Today's target is a flagellar assembly protein FliH/type III secretion system HrpE domain-containing protein from Actinomycetes, and the sequence shown may be only one domain of it. No lab measurement stands behind what follows: the structures are computed, and each effect is called from a structure prediction model's own scoring of the interface.

Target sequence: MSSSSDTLVLRDPGAAGVTDLRMPDLRYDTAGHDGGRSGSADPFLEELADSVSNAARAQGYATGWAQGHRDAEVALELETEAAAERERTRAAEHAECLAALRRAAEVAQQELAHVCRRVDEQALELALELTRELVGSVVPDPAHVVDRVAGLLPEHDVCSVRLHPDVALAADELRELGVTVVADPTLERADAVAQADDHVVDLRVEGVLERLREVLS

Starting binder sequence: MSELEKELEAQAKKIIRLAKKVLKILEELKESQEDESAKEALEFHIEFIEGIKEESEEILESKEYDLEETPYLIYAFHVVTVPYLAWPLLA

Predicted complex (target, then binder):
């Protein structure tokens, strides 16, 4: 068939078909006899009918090709938009899942940070408790306690020192320094409490441990 | 930086700060000792605290915070350090 209609039909069919609509005058239409009935012997009218029919067929093909192409472009555009919408929906759901995971991770990290802080605090308290147990398990020599207390006292201002009775019995060194020694049975053997003119020097084990807690916090 | 990483960073910085103080005290205590056995014990603990300080410095430099290592260093630091700071009571 005419190959020009394959590629160029979209451009040609309308014009060619219209040109073929140049119909002959009706007086060529076999009016010469009763010839209106099947008796048309006019070759001109038959050729004209063939020409009009061919032109209409060509125009139909061209119109169909143009409509098919436009329909395909519309369908492609709709499919492209539908695919884009599906991708936007998928991306939104993915982002929502990632956001939820990020929030859960943040909460978990906050809880771990709290646990780590408690471990730090508990490590100090454990160390203080172990030190207290170690000190409490040793019965110190009263003379060593007196020597230690004498070295820890301020050079002057000390009026009196309270000591465990057993340590007070050994406290001649402190008495020679002019310090009044007071036996106090409520103190542990390693404890001492010194009274200066205007303040108290707390040399009790618990006092040392509390100061250590403050420094190490 | 996450809250966990901030806490672990703070703990490493605390170890380094406290270790510097403790090392000065232990060095002075070691130098005042006449008993060679006591000097050796103090030297061992000085080296231990120096090791903890160095590990903590490496953690800060690398910014690789390990949930098990940093809390362990805090624990080891306190258990070793506190008795020696209480030395007058233990002697």
């Amino acid at each position: 068939m005419s190959s020009s209609s394959d590629t160029l039909v979209l451009r040609d069919p309308g014009a060619a078909g219209v040109t073929d609509l140049r119909m002959p005058d009706l007086r060529y239409d076999t009016a010469g006899h009763d010839g209106g009935r099947s008796g048309s012997a006019d070759p001109f009218l038959e050729e004209l009918a063939d020409s009009v029919s061919n032109a209409a067929r060509a125009q139909g093909y061209a119109t169909g090709w143009a409509q098919g192409h436009r329909d395909a472009e519309v369908a492609l555009e709709l499919e492209t938009e539908a695919a884009a919408e599906r991708e936007r929906t998928r991306a939104a759901e993915h982002a929502e899942c990632l956001a939820a995971l990020r929030r859960a991770a943040e909460v978990a990290q906050q809880e771990l940070a709290h646990v780590c802080r408690r471990v730090d605090e508990q490590a100090l308290e454990l160390a203080l408790e172990l030190t207290r147990e170690l000190v409490g398990s040793v019965v110190p020599d009263p003379a060593h306690v007196v020597d230690r207390v004498a070295g820890l006292l301020p050079e002057h201002d000390v009026c009196s020192v309270r000591l465990h009775p057993d340590v007070a019995l050994a406290a001649d060194e402190l008495r020679e320094l002019g310090v009044t020694v007071v036996a106090d049975p409520t103190l542990e053997r390693a404890d001492a409490v010194a009274q200066a003119d205007d303040h108290v020097v707390d040399l009790r084990v618990e006092g040392v441990l509390e100061r250590l807690r403050e420094v190490l916090s | 930086m996450s809250e966990l990483e901030k806490e672990l960073e703070a703990q490493a910085k605390k170890i380094i700060r406290l270790a510097k103080k403790v090392l000065k005290i232990l060095e002075e205590l070691k130098e005042s000792q006449e008993d060679e056995s006591a000097k050796e014990a103090l030297e061992f603990h000085i080296e231990f605290i120096e090791g903890i300080k160095e590990e903590s410095e490496e953690i800060l430099e690398s910014k690789e915070y390990d949930l098990e290592e940093t809390p362990y260093l805090i624990y080891a630091f306190h258990v070793v350090t506190v008795p020696y700071l209480a030395w007058p009571l233990l002697a």

The starting design is a 91-residue minibinder that lies against the target with two of its helices. On helix 1, binder Glu7 pairs with target Arg117 and binder Lys14 with target Asp120, both as salt bridges. Helix 3 supplies the greasy face: binder Tyr75, Val82, Leu85 and Leu89 pack along target helices from Ala123 to Leu216. Binder Pro88 adds a backbone hydrogen bond to target Arg148, and Leu90 sits on target Leu134 and Val135. This is our first template. Each design edits the current template, and an edit is kept only if the design is predicted to do better.

## Design 1: positions 82 and 86

The edits are Val82Ser and Ala86Val, both on helix 3. Think of the pair as a large predicted downgrade to binding, so the template stays. In the template, Val82 packs on target Ala127 and Leu128, while Ala86 only grazes Thr131 and Leu212. The edited binder gets no reliable placement, so there are no new contacts to read. A likely reason is that serine puts a small polar group where the target offers greasy side chains, though Ala86Val could share the blame.

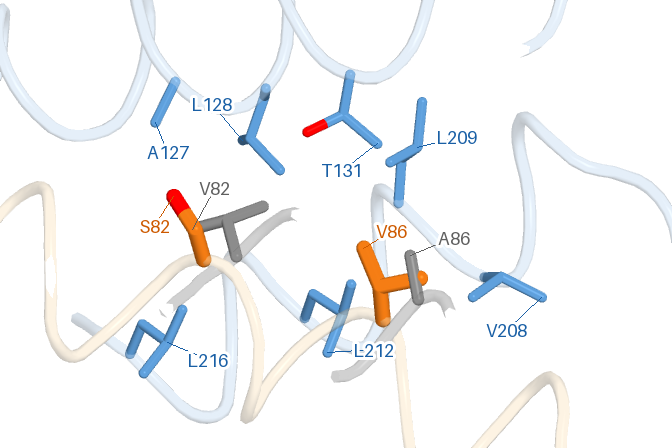
Val82Ser and Ala86Val near target Ala127, Leu128, Thr131 and Leu212, with the old side chains gray, the new ones orange and the target's residues blue. Throughout, dashed lines are the polar contacts of just the one model drawn; the text follows the consensus of the predictions, so the two can differ.

## Design 2: positions 8, 14, 75 and 89

Here we have Leu8Tyr, Lys14Arg, Tyr75His and Leu89Ile. Together they are expected to weaken binding greatly, and none is carried forward. Before the edits, Leu8 lightly touches target Cys116, Lys14 pairs with Asp120, Tyr75 packs on Ala123 and Leu126, and Leu89 packs on Val205 and Val208. Again the model finds no trustworthy pose. Lys14Arg keeps the positive charge and Leu89Ile stays greasy, whereas Tyr75His gives up a larger aromatic ring. That may matter, but four edits at once can't be separated.

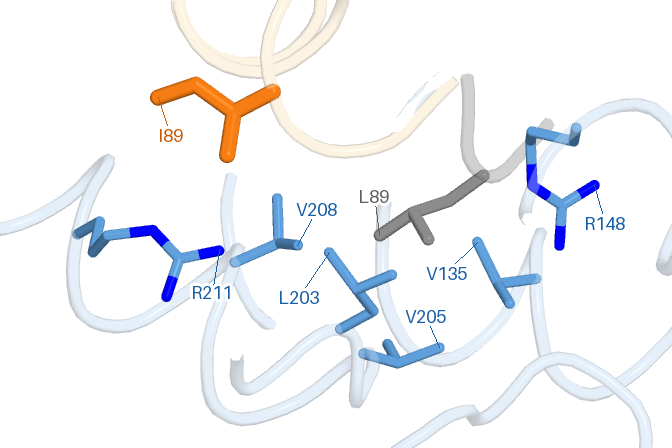
Leu89Ile beside target Val135, Arg148, Val205 and Val208.

## Design 3: positions 7 and 71

Next come Glu7Lys on helix 1 and Pro71Tyr on helix 3. This variant of the binder is predicted to be a weaker binder than the template, which stands. Glu7 starts out in a salt bridge with target Arg117. Lys7 packs on Ala113 instead and leaves its positive charge close to that same arginine. Tyr71, meanwhile, packs on Cys116 and Val119, which Pro71 only brushes. The probable cost is the swap of attraction for repulsion at Arg117, which the extra tyrosine contact doesn't offset.

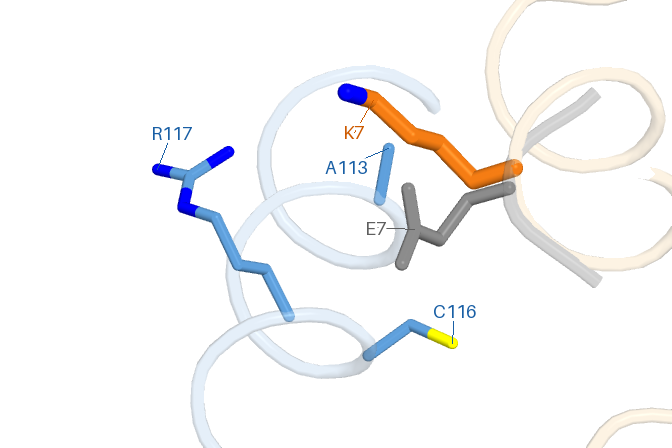
Glu7Lys facing target Ala113, Cys116 and Arg117.

## Design 4: positions 67 and 88

The edits are Leu67Val and Pro88Ile, both on helix 3. In summary: a predicted improvement, and both edits enter the template. Val67 still packs on target Leu112, as Leu67 did. Ile88 gives up the backbone hydrogen bond to Arg148 and finds no steady contact of its own. The gains lie elsewhere, on helix 1: Glu7 and Leu8 now pack on Cys116, and the Arg17 side chain hydrogen-bonds to the backbone of Ser217. The contacts at the edited positions don't explain the result.

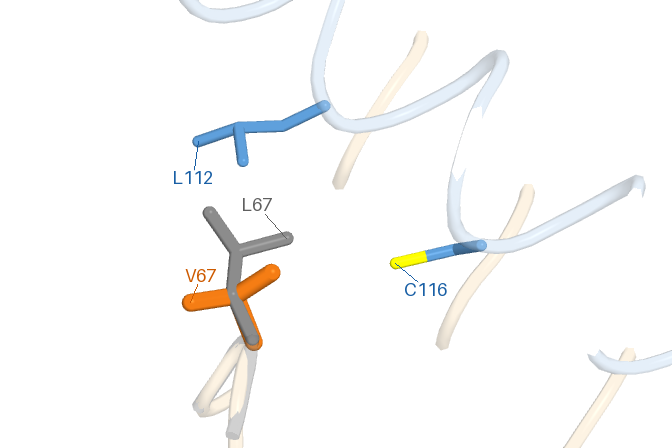
Leu67Val against target Leu112 and Cys116.

## Design 5: positions 4 and 78

Leu4Phe and His78Ala go in together. Think of them as a large downgrade to binding, by the model's reckoning, and the template holds. Leu4 packs on target Leu112 and Ala113, and His78 on Ala123 and Leu124. With both changed, no dependable pose emerges. Alanine leaves little side chain to cover Ala123 and Leu124, which may be part of the trouble; the bulkier Phe4 may be another part.

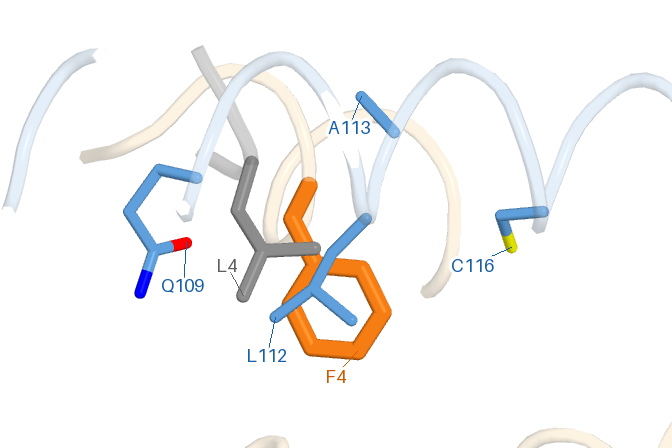
Leu4Phe near target Gln109, Leu112, Ala113 and Cys116.

## Design 6: positions 7 and 82

This design carries Glu7Gly and Val82Ala. The pair is expected to weaken binding by a wide margin, so neither is kept. Glu7 holds the salt bridge with target Arg117 and packs on Cys116; glycine has no side chain to do either. Val82 packs on Ala127 and Leu128, and alanine is greasy but smaller. The binder again lacks a convincing placement. Lost charge and lost bulk are both plausible causes, and this design doesn't tell them apart.

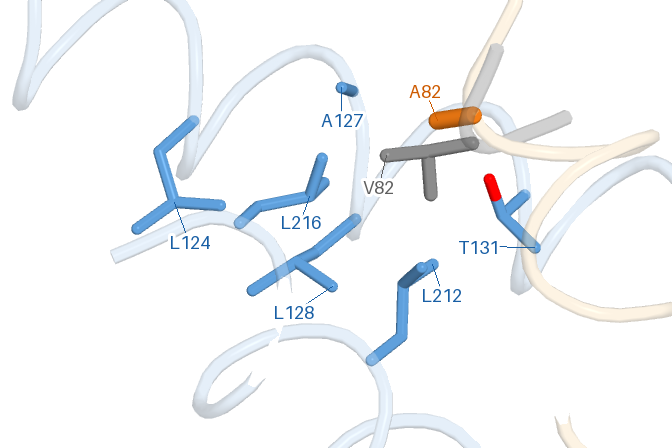
Val82Ala beside target Leu124, Ala127, Leu128 and Thr131.

## Design 7: positions 17 and 90

Now Arg17Trp on helix 1 and Leu90Tyr in the C-terminal loop. The double variant is predicted to be a much weaker binder than the template, which is unchanged. Arg17 hydrogen-bonds to the backbone of target Ser217. Leu90 packs on Val135, Val205 and Val208, and its backbone hydrogen-bonds to Arg148. The edited design has no pose worth reading. Tyrosine is larger and more polar than leucine, so it may suit this greasy spot poorly, but Arg17Trp is just as open to suspicion.

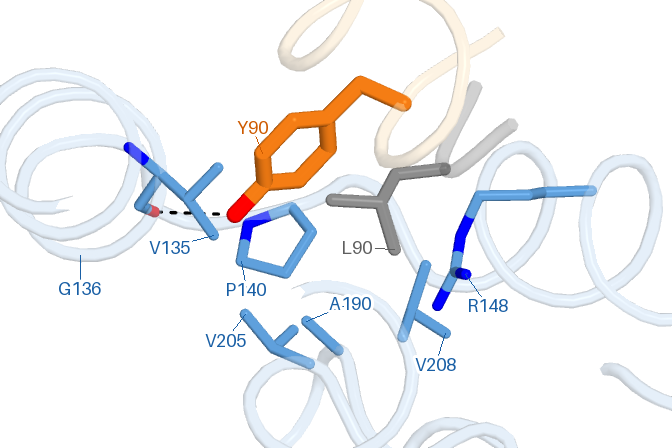
Leu90Tyr among target Val135, Arg148, Val205 and Val208.

## Design 8: positions 38 and 81

The edits are Ala38Ser on helix 2 and Thr81Arg on helix 3, two positions with no steady target contact. In summary: an improvement, as predicted, and both join the template. The Ser38 side chain hydrogen-bonds to the backbone of target Ser137, and Arg81 packs on Leu216. The whole pose also shifts. Leu26 now reaches Leu134 and Gln33 reaches Val138 and Val139, while Leu4 and Glu7 lose packing. A small polar side chain plausibly suits exposed target backbone, but the shift blurs the credit.

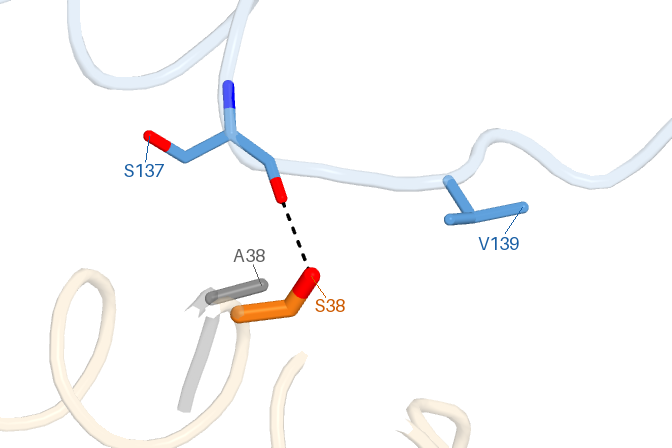
Ala38Ser at target Ser137 and Val139.

## Design 9: positions 45, 71, 75 and 81

Four edits arrive together: His45Tyr, Pro71Ile, Tyr75Glu and Arg81Ser. Think of the set as a steep predicted downgrade to binding; all four are dropped. Contacts thin out at every site. His45 packs on target Leu130 and Leu134, but Tyr45 holds nothing steadily. Ile71 and Glu75 each just graze Val119, and Ser81 loses Leu216. The pose shifts too, giving up the contacts of Leu26 and Gln33. Putting a charged glutamate where Tyr75 packs on Ala123 is a likely contributor.

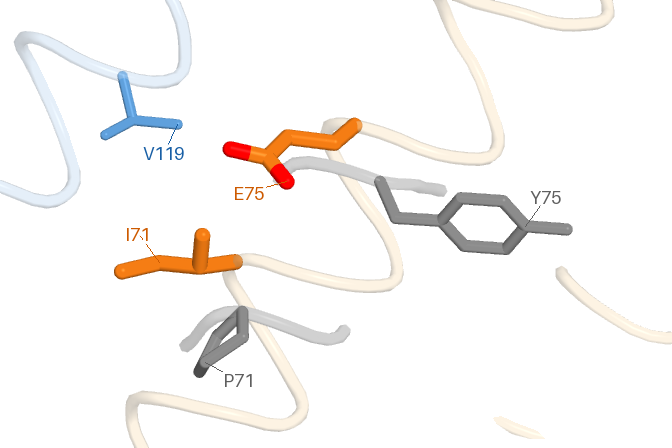
Pro71Ile and Tyr75Glu near target Val119.

## Design 10: positions 45, 83, 88 and 91

This one combines His45Trp, Pro83Met, Ile88Pro and Ala91Gly. The set is expected to improve binding, and all four become part of the template. Trp45 packs on target Leu130, Glu133 and Leu134 and hydrogen-bonds to Ser137. Met83 packs on Leu130, Thr131 and Leu134, where Pro83 had only a light touch. Pro88, back again, restores the backbone hydrogen bond to Arg148, and Gly91 makes a backbone-to-backbone one with Asp141. Larger greasy side chains over Leu130 and Leu134 probably help, though no single edit can claim the gain.

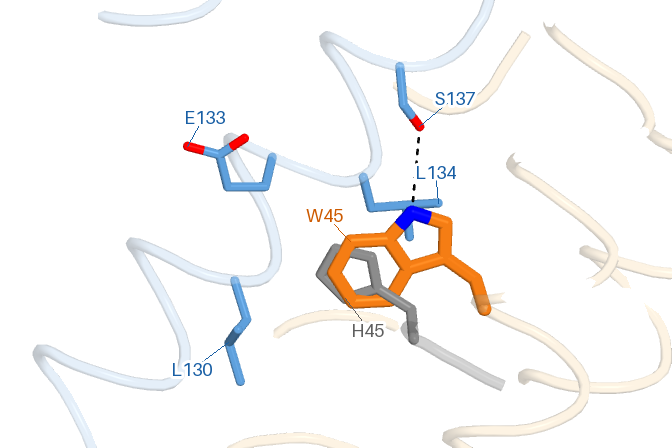
His45Trp over target Leu130, Glu133, Leu134 and Ser137.

## Design 11: positions 78 and 89

The edits are His78Phe and Leu89Ile. The resulting variant is predicted to be far weaker than the template, which stays put. Phe78 still packs on target Ala123 and Leu124 but loses the hydrogen bond that His78 makes to Asp120. Ile89 keeps Val135, Val205 and Val208 but drops Arg148 and Leu209. A lost polar partner and a poorer greasy fit may both count, yet these modest changes hardly account for so large a drop.

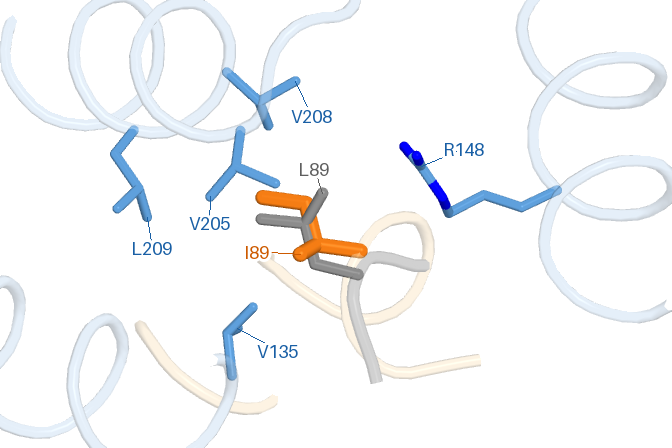
Leu89Ile against target Val135, Arg148, Val205, Val208 and Leu209.

## Design 12: positions 48 and 83

Phe48Leu on helix 2 meets Met83Glu on helix 3. In summary: a large setback, on the model's prediction, and the template is untouched. Phe48 packs on target Leu130, while Leu48 has no steady contact. Met83 covers Leu130, Thr131 and Leu134; Glu83 keeps only a hydrogen bond to Thr131. Nearby, Leu26 also comes off Leu134. The likely reason is that a smaller side chain and a charged one together uncover the greasy patch around Leu130.

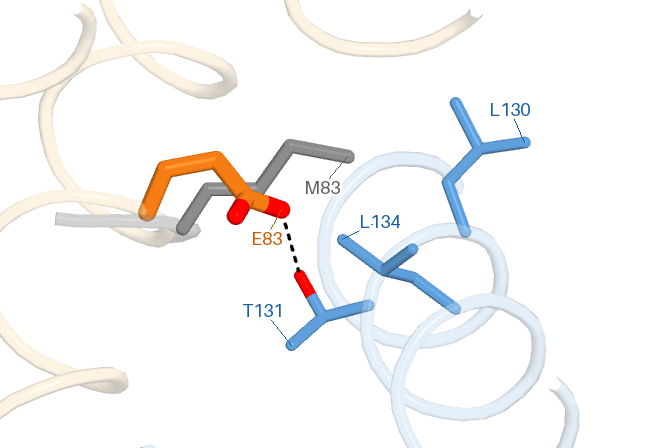
Met83Glu at target Leu130, Thr131 and Leu134.

## Design 13: positions 26, 75, 78 and 79

Here the edits are Leu26Thr, Tyr75Ser, His78Met and Val79Asp. Think of them as a severe downgrade to predicted binding, with nothing carried forward. In the template, Leu26 packs on target Leu134 and Val79 on Ala127. Tyr75 packs across Val119 to Leu126 and hydrogen-bonds to Gln122, and His78 hydrogen-bonds to Asp120. No credible pose survives. Three of the edits put polar or charged groups in place of larger or greasier ones, a plausible cause that can't be pinned to one position.

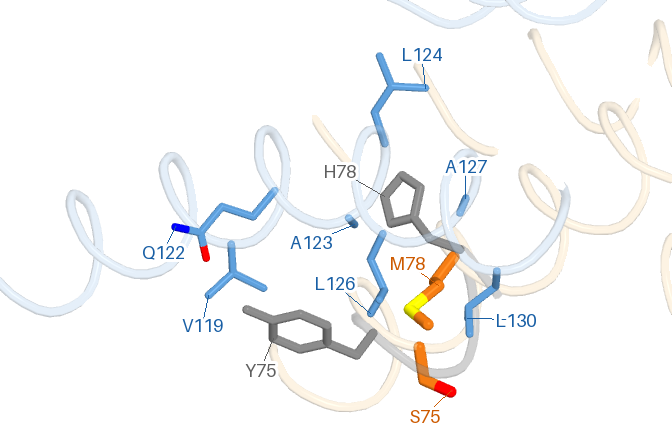
Tyr75Ser and His78Met near target Val119, Gln122, Ala123 and Leu124.

## Design 14: positions 45 and 78

Trp45His returns position 45 to its original residue, alongside His78Ala. The two are expected to weaken binding, so the template keeps Trp45 and His78. His45 packs only on target Leu134, losing Leu130, Glu133 and the hydrogen bond to Ser137. Ala78 keeps Ala123 but loses Leu124 and the hydrogen bond to Asp120. Both new side chains are smaller, which probably explains the lost coverage.

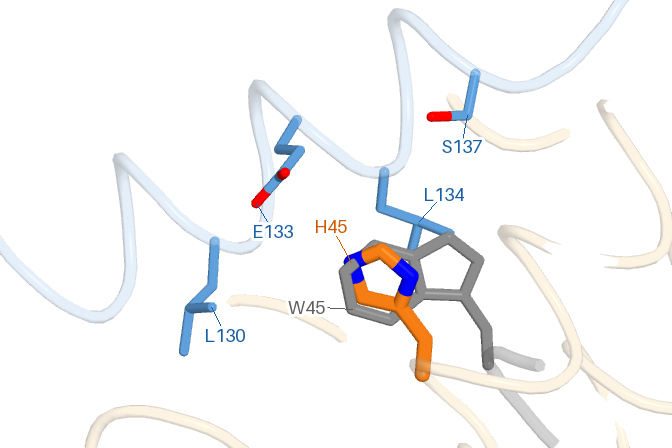
Trp45His beside target Leu130, Glu133, Leu134 and Ser137.

## Design 15: positions 33, 74, 75 and 90

The edits are Gln33Leu, Ile74Ala, Tyr75Phe and Leu90Met. This variant is predicted to be a weaker binder than the template, and none of the four is kept. Leu33 touches the target as lightly as Gln33 did. Ala74 loses its packing on target Val119. Phe75 moves onto Leu126 and Leu130, without the hydrogen bond to Gln122. Met90 keeps Leu134 but loses Val135 and the backbone hydrogen bond to His144. Phenylalanine lacks tyrosine's hydroxyl, which may explain the loss at Gln122.

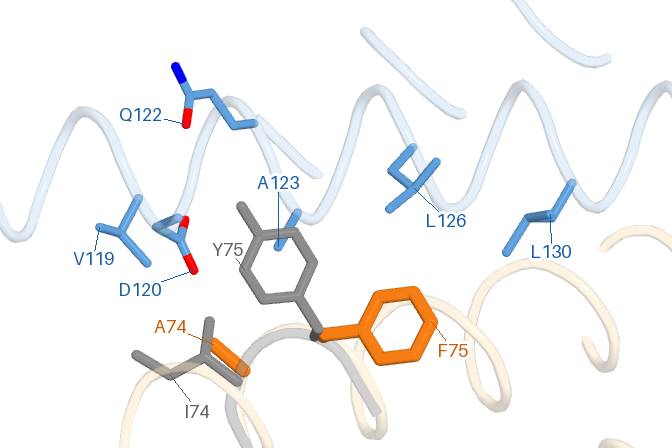
Ile74Ala and Tyr75Phe near target Val119, Gln122, Ala123 and Leu126.

## Design 16: positions 85 and 90

Leu85Ile is paired with Leu90His. In summary: a large predicted setback, and the template stands. Ile85 packs on target Leu212 but no longer on Leu216. His90 packs on Val135 and Pro140, losing Leu134 and the backbone hydrogen bond to His144. Histidine is more polar than leucine, which may fit this greasy site badly, though the change at position 85 counts as well.

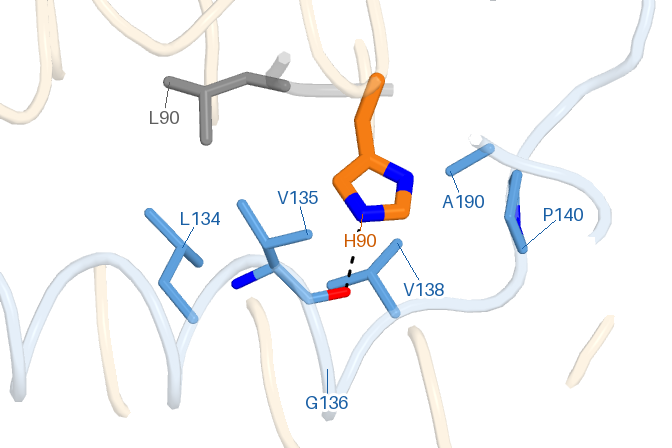
Leu90His around target Leu134, Val135 and Pro140.

## Where the template ends up

The best design is the template set by Design 10, predicted to be far better than the start. It carries Ala38Ser, His45Trp, Leu67Val, Thr81Arg, Pro83Met and Ala91Gly, with proline at position 88 as at the outset.

Final binder sequence: MSELEKELEAQAKKIIRLAKKVLKILEELKESQEDESSKEALEFWIEFIEGIKEESEEILESKEYDVEETPYLIYAFHVVRVMYLAWPLLG

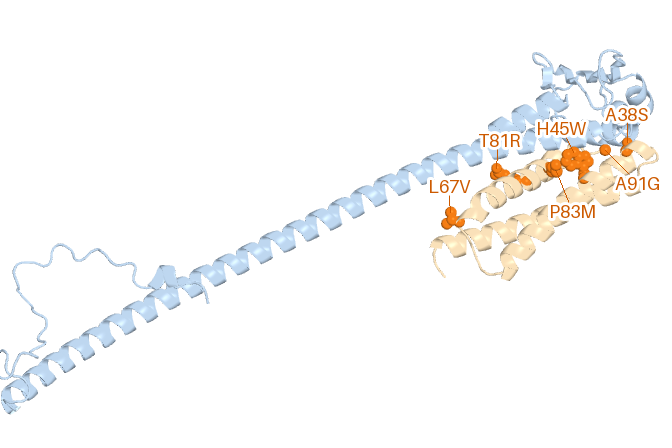
The whole final complex, with the target pale blue, the binder pale orange and the side chains that differ from the start shown as orange spheres.

## What this target wants

The predictions favor a greasy helix 3. Val82, Leu85 and Leu89 cover target residues from Ala127 to Leu216, and every design that changes one of them does worse, even with isoleucine at 85 or 89 or alanine at 82. Leu90, just beyond the helix, follows the same pattern: tyrosine, methionine and histidine all appear in weaker designs.

Positions 75 and 78 seem to want side chains that do two jobs. Tyr75 and His78 pack on the target and also hydrogen-bond to Gln122 and Asp120, and no replacement tried at either does better. Those edits always came with others, so the doubt remains.

On helix 2, the predictions favor a large aromatic at position 45, with tryptophan rather than tyrosine or histidine, and a small polar serine at 38 to meet target backbone. Phe48 and Met83 help cover Leu130. Avoid charge there, as with glutamate at 83, and avoid shrinking the greasy contacts.

Two cautions remain. The helix 1 salt bridges matter less than they first appear, since the final interface doesn't rely on them. And position 88 stays unsettled, because isoleucine and proline each arrived in a design that improved.